# Nanobody replacements against coenzyme PQQ synthesis protein D (PqqD)

Target, PqqD from Paenibacillaceae: MSNINCNSVVSRTPGVVTRKEENRKFIVYNPATDEIHLLQPVAHAILKLCEYSCEVDKLASIASEEIPALGCEEGKMAVWKLLERLEQRKLVTISN

Starting nanobody, numbered sequentially along the chain: EVQLLESGGGLVQAGDSLRLSCAASGRTVSDYNMGWFRQAPGKEREFVAAISWFRGSTYYADSVKGRFTISRDNAKNTVYLQMNSLKPEDTAIYYCAAVDILDEGYLTSEDEYDYWGQGTQVTVSS

Predicted complex (target, then binder):
């Protein structure tokens, strides 16, 4: 399991830009890494919620309420997993 | 990056069962949507089954529904394809495939999968 805990603070990496594509996908560009990522809608919705810094526990609650696919009991765990993967792609920053 | 290795193929008779395994290394299977595809001689590779990362929803090609079951064992970092009631038309090389949970598309489309195993041969004699 990663070092993320309920008090961790997550925010979107500065300068990341997104553009909606056809077929329910989003192109995401990170100028710091000069990389382009293709994100599915749930991952993009979480990235959008990270626009402002937020504790992971609060972000998970907001995501489960606003993203229908995550509106189940397992939804908060899914948010934590997706945040972990977004951090690995350097699209968010998570600090403890 | 994940590496995938299929095993469990072989020669069987029609009506037999066979279980294929896809062992993952480098990354955990829980970080991916996983699929099985197959390619018969002289044909294009076709979708067989998929299991999603979240809640384990499964998808099957019509030709295998009710006979094949995809499953995942996170503790063994392995995905399985249980193939029952095998038919000669199931003869093919079977490939395990994976795509990151962040960039999944339609799990039935091979173009959406980024990581592939070498394949394992399944031959079903009449």
């Amino acid at each position: 399991m990663s070092n993320i805990n309920c008090n961790s603070v997550v925010s979107r990496t500065p300068g990341v830009v997104t553009r909606k594509e056809e077929n329910r996908k989003f192109i995401v560009y990170n100028p710091a890494t000069d990389e382009i990522h293709l994100l599915q809608p749930v991952a993009h919705a979480i990235l959008k919620l990270c626009e402002y810094s937020c504790e992971v526990d609060k972000l998970a609650s907001i995501a489960s309420e606003e993203i229908p696919a995550l509106g189940c009991e397992e939804g908060k765990m899914a948010v934590w997993k997706l945040l972990e993967r977004l951090e690995q792609r350097k699209l968010v920053t998570i600090s403890n | 990056e994940v590496q995938l290795l299929e095993s469990g193929g072989g020669l069987v008779q029609a009506g037999d069962s066979l279980r294929l395994s896809c062992a993952a290394s480098g990354r955990t299977v829980s970080d991916y949507n996983m699929g099985w595809f197959r390619q018969a001689p002289g044909k294009e590779r076709e979708f067989v089954a998929a299991i999603s990362w979240f809640r384990g929803s499964t998808y099957y090609a019509d030709s295998v529904k009710g006979r094949f079951t995809i499953s995942r064992d996170n503790a063994k970092n392995t995905v399985y394809l249980q193939m029952n009631s095998l038919k000669p038309e199931d003869t093919a090389i079977y490939y395990c495939a994976a795509v990151d949970i962040l960039d999944e598309g339609y799990l039935t489309s091979e173009d959406e999968y980024d990581y592939w195993g070498q394949g394992t041969q399944v031959t079903v004699s009449s």

All structures and outcomes here are computed predictions, and none was tested experimentally.

## p.Asp31Thr and p.Phe54Arg

These substitutions were predicted to reduce affinity sharply relative to the starting design, leaving no reliable binding pose. In CDR1, Asp31 had formed a salt bridge with target Lys81, which neutral threonine cannot do. In CDR2, Phe54 had rested against target Cys72, Glu74 and Ala78, a patch that may prefer a ring to a flexible cation.

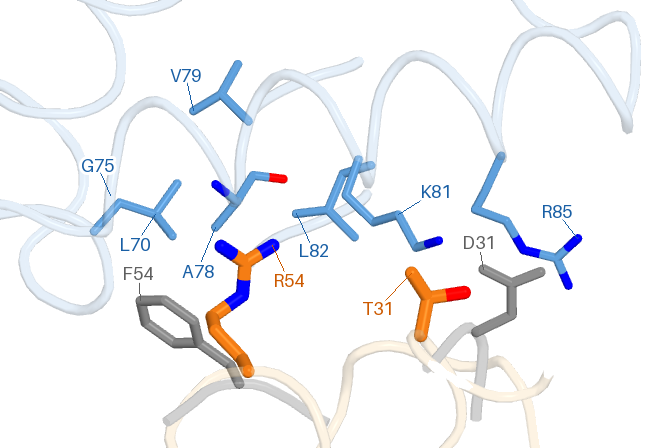
p.Phe54Arg and p.Asp31Thr on the earlier pose near target Ala78 and Lys81, with old side chains gray, new ones orange and target residues blue. Dashes in these pictures mark polar contacts in a single prediction; a bond that most other predictions lack is treated as absent in the text.

## p.Asp31Met, p.Trp53Phe and p.Asp103Gly

The thing to know about this mutant is that its predicted interaction was far weaker, with no dependable pose. Methionine removed the charge facing target Lys81, and phenylalanine offered less surface than CDR2's Trp53 had laid against target Ala78, Lys81 and Leu82. Glycine removed the CDR3 side chain that had touched target Leu38.

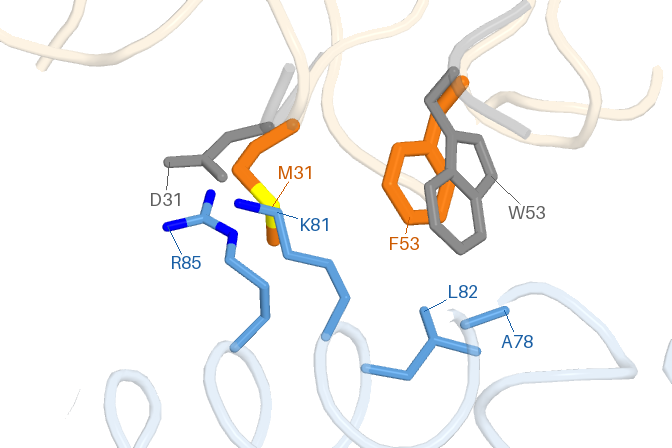
p.Trp53Phe and p.Asp31Met on the earlier pose, beside target Ala78, Lys81 and Leu82.

## p.Arg27Gln, p.Phe54Tyr and p.Glu112Asp

This combination was predicted to bind more loosely than the starting design. In CDR1, Gln27 relieved a like-charge approach to target Arg85 but lost arginine's hydrogen bond to Gln88. Tyr54 kept only target Ala78 among phenylalanine's partners, perhaps because its hydroxyl fitted poorly. In CDR3, Asp112 preserved the salt bridge to target Lys25.

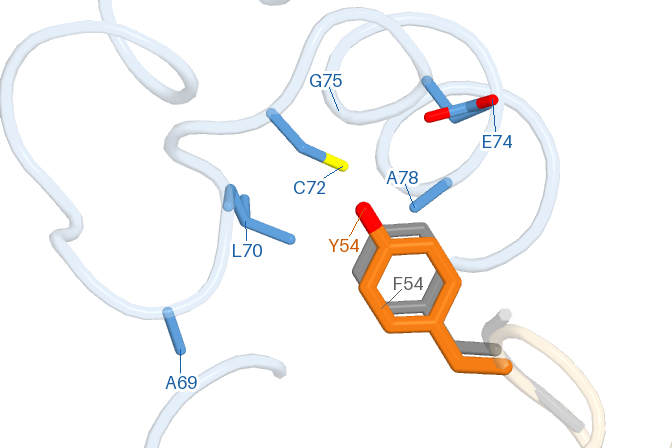
p.Phe54Tyr near target Cys72, Glu74 and Ala78.

## p.Val99Arg, p.Ile101Leu and p.Glu104Tyr

These CDR3 substitutions enhanced predicted affinity, and the mutant became the best design so far. Glu104 had only leaned on target Gln40. Tyr104 lay against target Asn23, Arg24, Lys25, Leu38 and Leu39, hydrogen-bonded to the Asn23 backbone, and paired its own backbone with that of Leu38. This broader footprint plausibly helped, although it was not tested alone.

Leu101 retained isoleucine's backbone hydrogen bond to target Gln40 and its packing on Leu82 and Arg85, but lost Lys81. Position 99 made no steady contact before or after. Elsewhere, binder Leu102 reached target Ala43, while Glu112 lost its salt bridge.

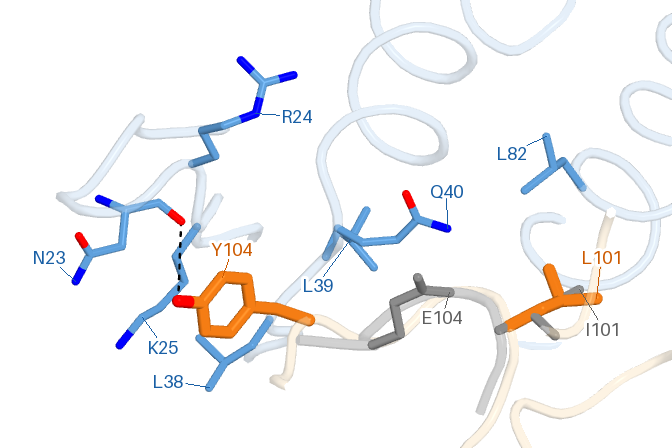
p.Glu104Tyr and p.Ile101Leu near target Asn23, Lys25, Leu38 and Leu82.

## p.Leu101Asn and p.Tyr104Glu

This pair greatly weakened the modelled interaction, and the pose became uncertain. Asparagine put a polar amide where leucine had covered target Leu82, and reverting to glutamate removed the ring lying along target Asn23 to Lys25. Both replacements probably sacrificed useful packing.

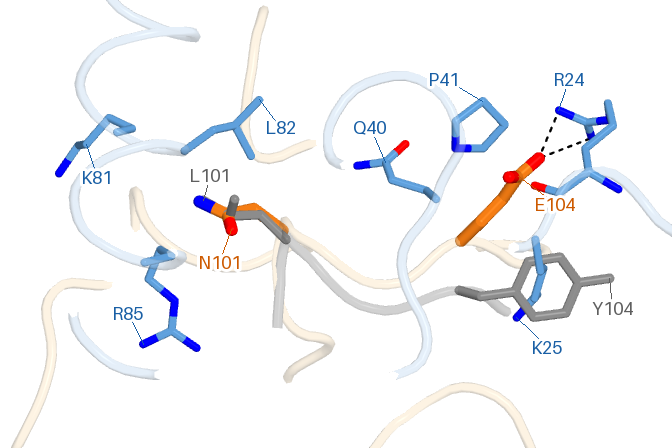
p.Tyr104Glu and p.Leu101Asn with target Lys25, Gln40 and Leu82.

## p.Arg27Gly, p.Arg55Ser and p.Leu102Arg

This mutant was predicted to be much looser than the best design so far and had no convincing pose. Leu102 had nestled among target Ala43, Leu82, Arg85, Leu86 and Arg89, where arginine would bring positive charge into a greasy pocket with a cationic rim. The other replacements removed side chains that had touched target Arg85 and Gln88 (Arg27) and Cys72 (Arg55).

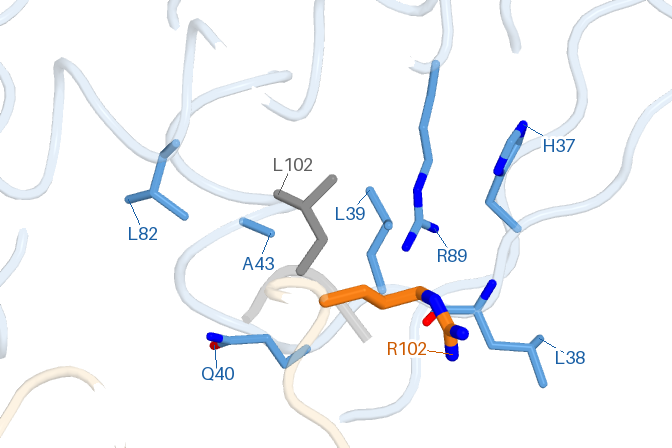
p.Leu102Arg on the earlier pose, near target Ala43, Leu82 and Arg89.

## p.Arg27Trp, p.Phe54Ile and p.Leu101Glu

These substitutions cut predicted affinity steeply, and no trustworthy pose emerged. Glutamate may have been costly to bury against target Leu82, despite nearby Arg85. Isoleucine lacked the flat face Phe54 presented to target Leu70, Cys72, Glu74 and Ala78, and tryptophan replaced the arginine bonded to target Gln88.

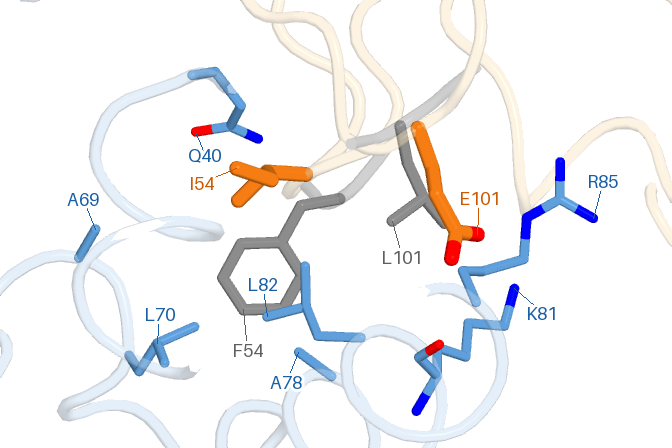
p.Phe54Ile and p.Leu101Glu on the earlier pose, near target Leu70, Ala78 and Leu82.

## p.Glu110Pro, p.Asp111Glu and p.Glu112Ser

Together these replacements strengthened the predicted interaction and were carried forward. None of these CDR3 positions touched the target steadily before or after, though binder Leu101 gained packing on target Lys81. Proline's rigidity or the reduced negative charge may have settled the loop, but direct contacts did not explain the gain.

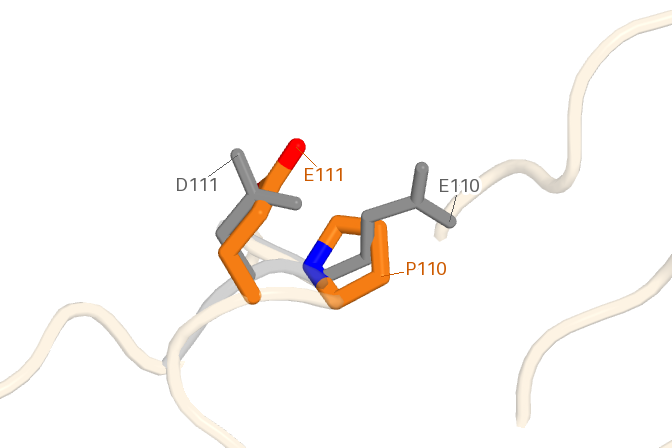
p.Glu110Pro and p.Asp111Glu, with no target residue close enough to draw.

## p.Tyr32Arg, p.Leu102Ile and p.Tyr104Phe

This set was predicted to bind far more loosely than the best design so far, with no secure pose. Isoleucine branches nearer the backbone than leucine and may have fitted the pocket by target Leu86 poorly. Phe104 lacked the hydroxyl that probably supplied the bond to target Asn23. In CDR1, Arg32 added positive charge where tyrosine had grazed target Arg85.

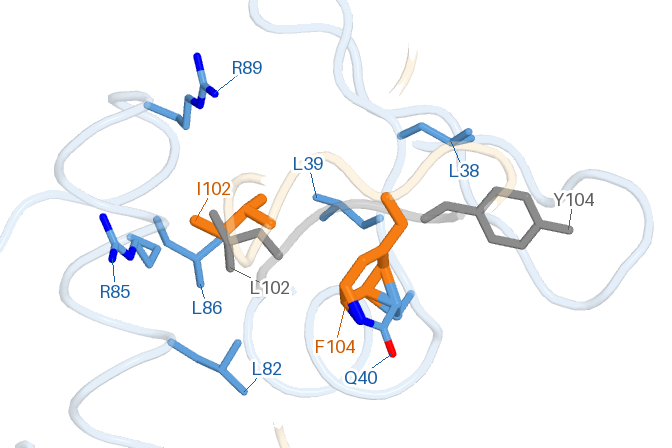
p.Leu102Ile and p.Tyr104Phe with target Leu38, Gln40 and Leu86.

## p.Arg27Lys, p.Tyr32Glu and p.Trp53Arg

These substitutions greatly reduced predicted affinity and left the pose unresolved. Arg53 traded the broad ring covering target Ala78 and Leu82 for a charge beside Lys81, a likely mismatch. Lys27 kept the positive charge near target Arg85, and any attraction between Glu32 and that arginine did not rescue the mutant.

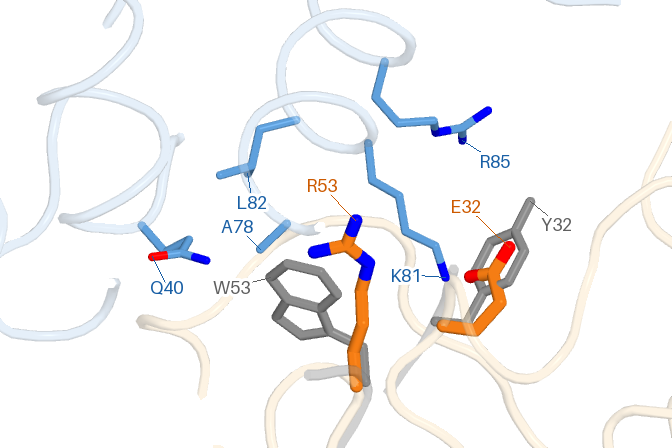
p.Trp53Arg and p.Tyr32Glu on the earlier pose, near target Lys81, Leu82 and Arg85.

## p.Arg27Trp, p.Ser30Gln and p.Asp100Tyr

The modelled interaction was much weaker with these replacements, and no pose was credible. Asp100 in CDR3 had formed salt bridges with target Arg85 and Arg89, which tyrosine could not replace. Ser30 in CDR1 had hydrogen-bonded to target Lys81, possibly at too close a range for glutamine. Trp27 again displaced the partner of target Gln88.

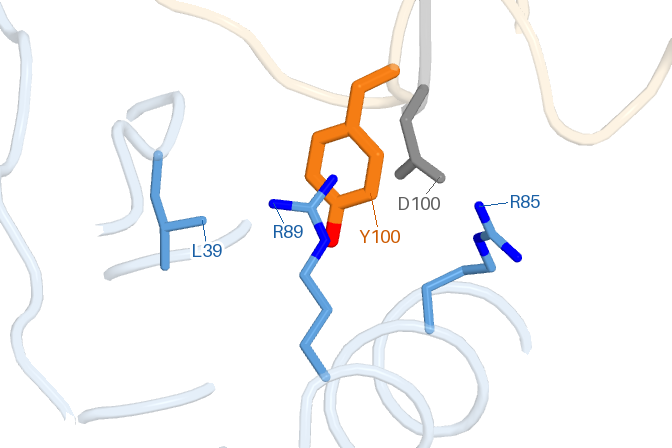
p.Asp100Tyr on the earlier pose, beside target Arg85 and Arg89.

## p.Arg27Tyr, p.Phe54Leu and p.Leu102Tyr

This mutant was expected to be far looser than the best design so far and lacked a reliable pose. Tyrosine may have been too bulky and polar for Leu102's place between target Ala43 and Leu86. Leu54 gave up the ring against target Ala78, and Tyr27 replaced the arginine contacting Arg85 and Gln88.

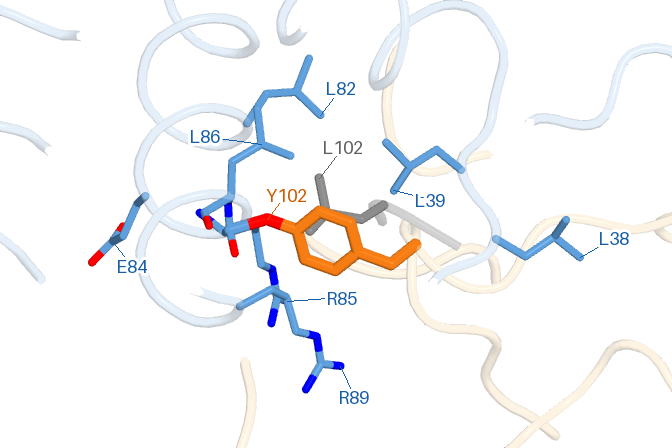
p.Leu102Tyr with target Leu82, Leu86 and Arg89.

## p.Tyr32Phe, p.Leu101Phe and p.Leu102Glu

These substitutions lowered predicted affinity drastically, leaving the pose in doubt. Glu102 would have put a carboxylate against target Ala43 and Leu86, while Phe101 may have crowded Lys81, Leu82 and Arg85. Phe32 merely removed a hydroxyl at the edge of the interface.

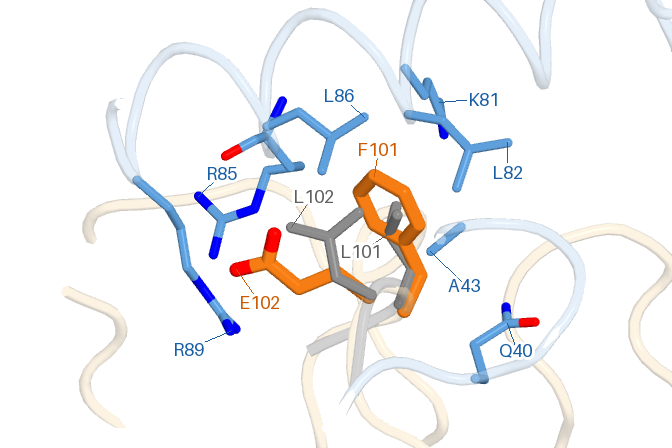
p.Leu102Glu and p.Leu101Phe on the earlier pose, near target Ala43, Leu82 and Leu86.

## p.Ser30Leu and p.Leu102Gly

This pair severely weakened the predicted interaction and gave no dependable pose. Leu30 lacked serine's hydroxyl for bonding to target Lys81. Gly102 would have emptied the hydrophobic pocket and might have loosened the backbone pairing with target Gln40.

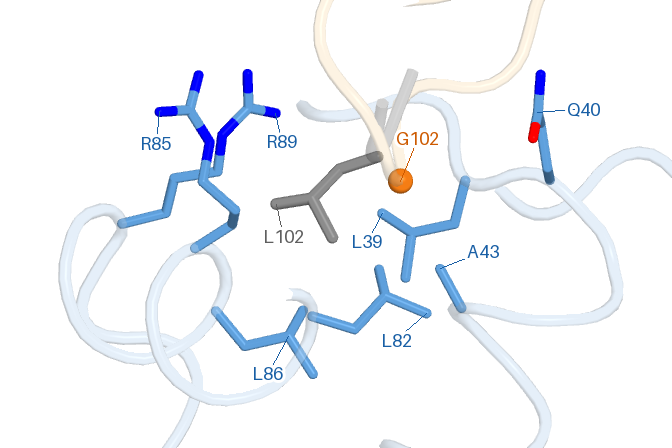
p.Leu102Gly with target Gln40, Ala43 and Leu86.

## p.Asp31Trp, p.Trp53Tyr and p.Asp100Glu

This combination was predicted to be much looser than the best design so far, with an uncertain pose. Trp31 could not form the salt bridge to target Lys81, and Tyr53 offered a smaller ring to Ala78 and Leu82. Glu100 kept the charge facing target Arg85 and Arg89, so whether its extra length mattered remained unclear.

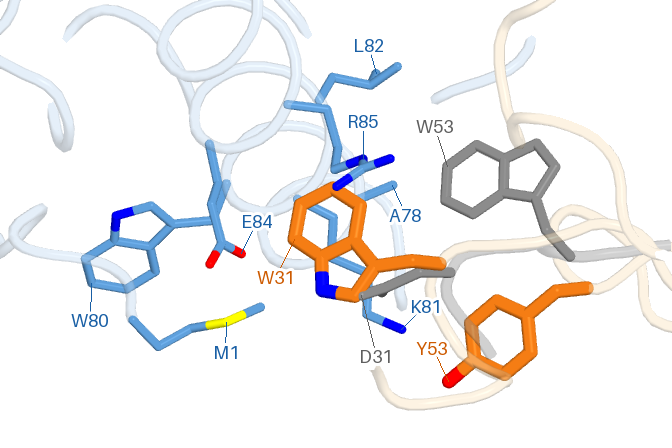
p.Trp53Tyr and p.Asp31Trp on the earlier pose, near target Ala78, Lys81 and Leu82.

## p.Tyr32Asp and p.Leu102Phe

These substitutions reduced predicted affinity heavily, and no convincing pose remained. Phe102 was hydrophobic but perhaps the wrong shape for leucine's pocket by target Ala43 and Leu86. Asp32 removed a ring that had only brushed target Arg85 but might have supported the binder's loops.

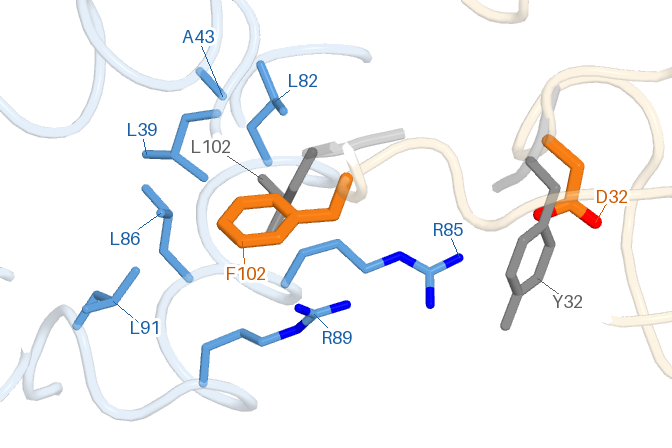
p.Leu102Phe and p.Tyr32Asp with target Ala43, Arg85 and Leu86.

## p.Tyr32Phe and p.Tyr106Ser

This pair strengthened the modelled interaction and was kept. Tyr32 had grazed target Arg85, and Tyr106 in CDR3 had grazed Asn23. Neither new side chain made steady contact, and binder Arg27 lost its hydrogen bond to target Gln88, so the contacts did not account for the improvement.

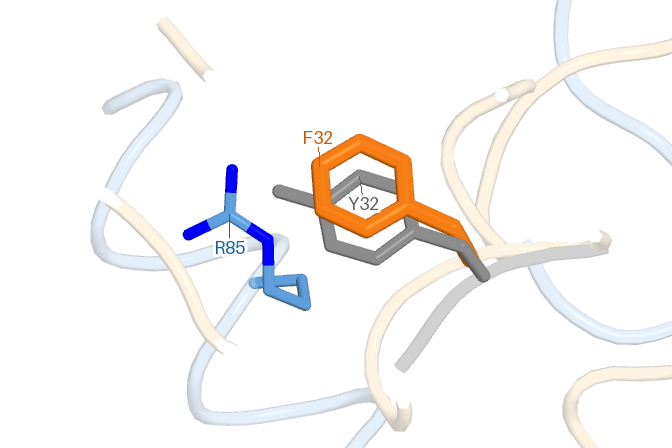
p.Tyr32Phe near target Arg85.

## The resulting design and the target's preferences

The best design overall carried p.Tyr32Phe, p.Val99Arg, p.Ile101Leu, p.Glu104Tyr, p.Tyr106Ser, p.Glu110Pro, p.Asp111Glu and p.Glu112Ser. Its predicted binding was far better than the starting design's, with moderate confidence in the interface.

Final nanobody: EVQLLESGGGLVQAGDSLRLSCAASGRTVSDFNMGWFRQAPGKEREFVAAISWFRGSTYYADSVKGRFTISRDNAKNTVYLQMNSLKPEDTAIYYCAARDLLDYGSLTSPESYDYWGQGTQVTVSS

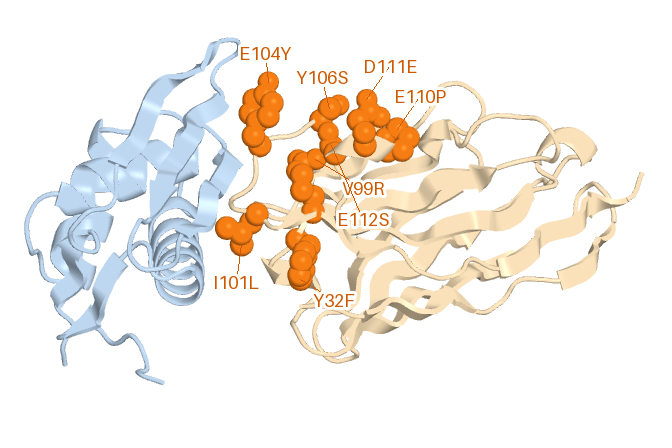
The final complex, with the target pale blue, the binder pale orange and the changed side chains as orange spheres.

Because replacements always came in groups, preferences at single positions remained inferences. The predictions favored binder Leu101 and Leu102 against the target's helical hydrophobic surface, with their backbones bonded to Gln40, and Tyr104 across target Asn23 to Lys25 and the Leu38 strand. They also favored the large aromatic Trp53 and Phe54 around target Ala78.

For the target's positive charges, the predictions favored acidic or small polar partners: Asp31 and Ser30 for Lys81, and Asp100 for Arg85 and Arg89. In the final model, binder Asp103 also paired with target Arg89, and binder Arg55 with Glu74.

Some peripheral positions tolerated change, but the predictions argued against removing the charges of Asp31 and Asp100, altering the CDR2 rings, or putting polar or aromatic side chains at 101. Above all, they favored keeping Leu102, since every mutant that replaced it fared far worse.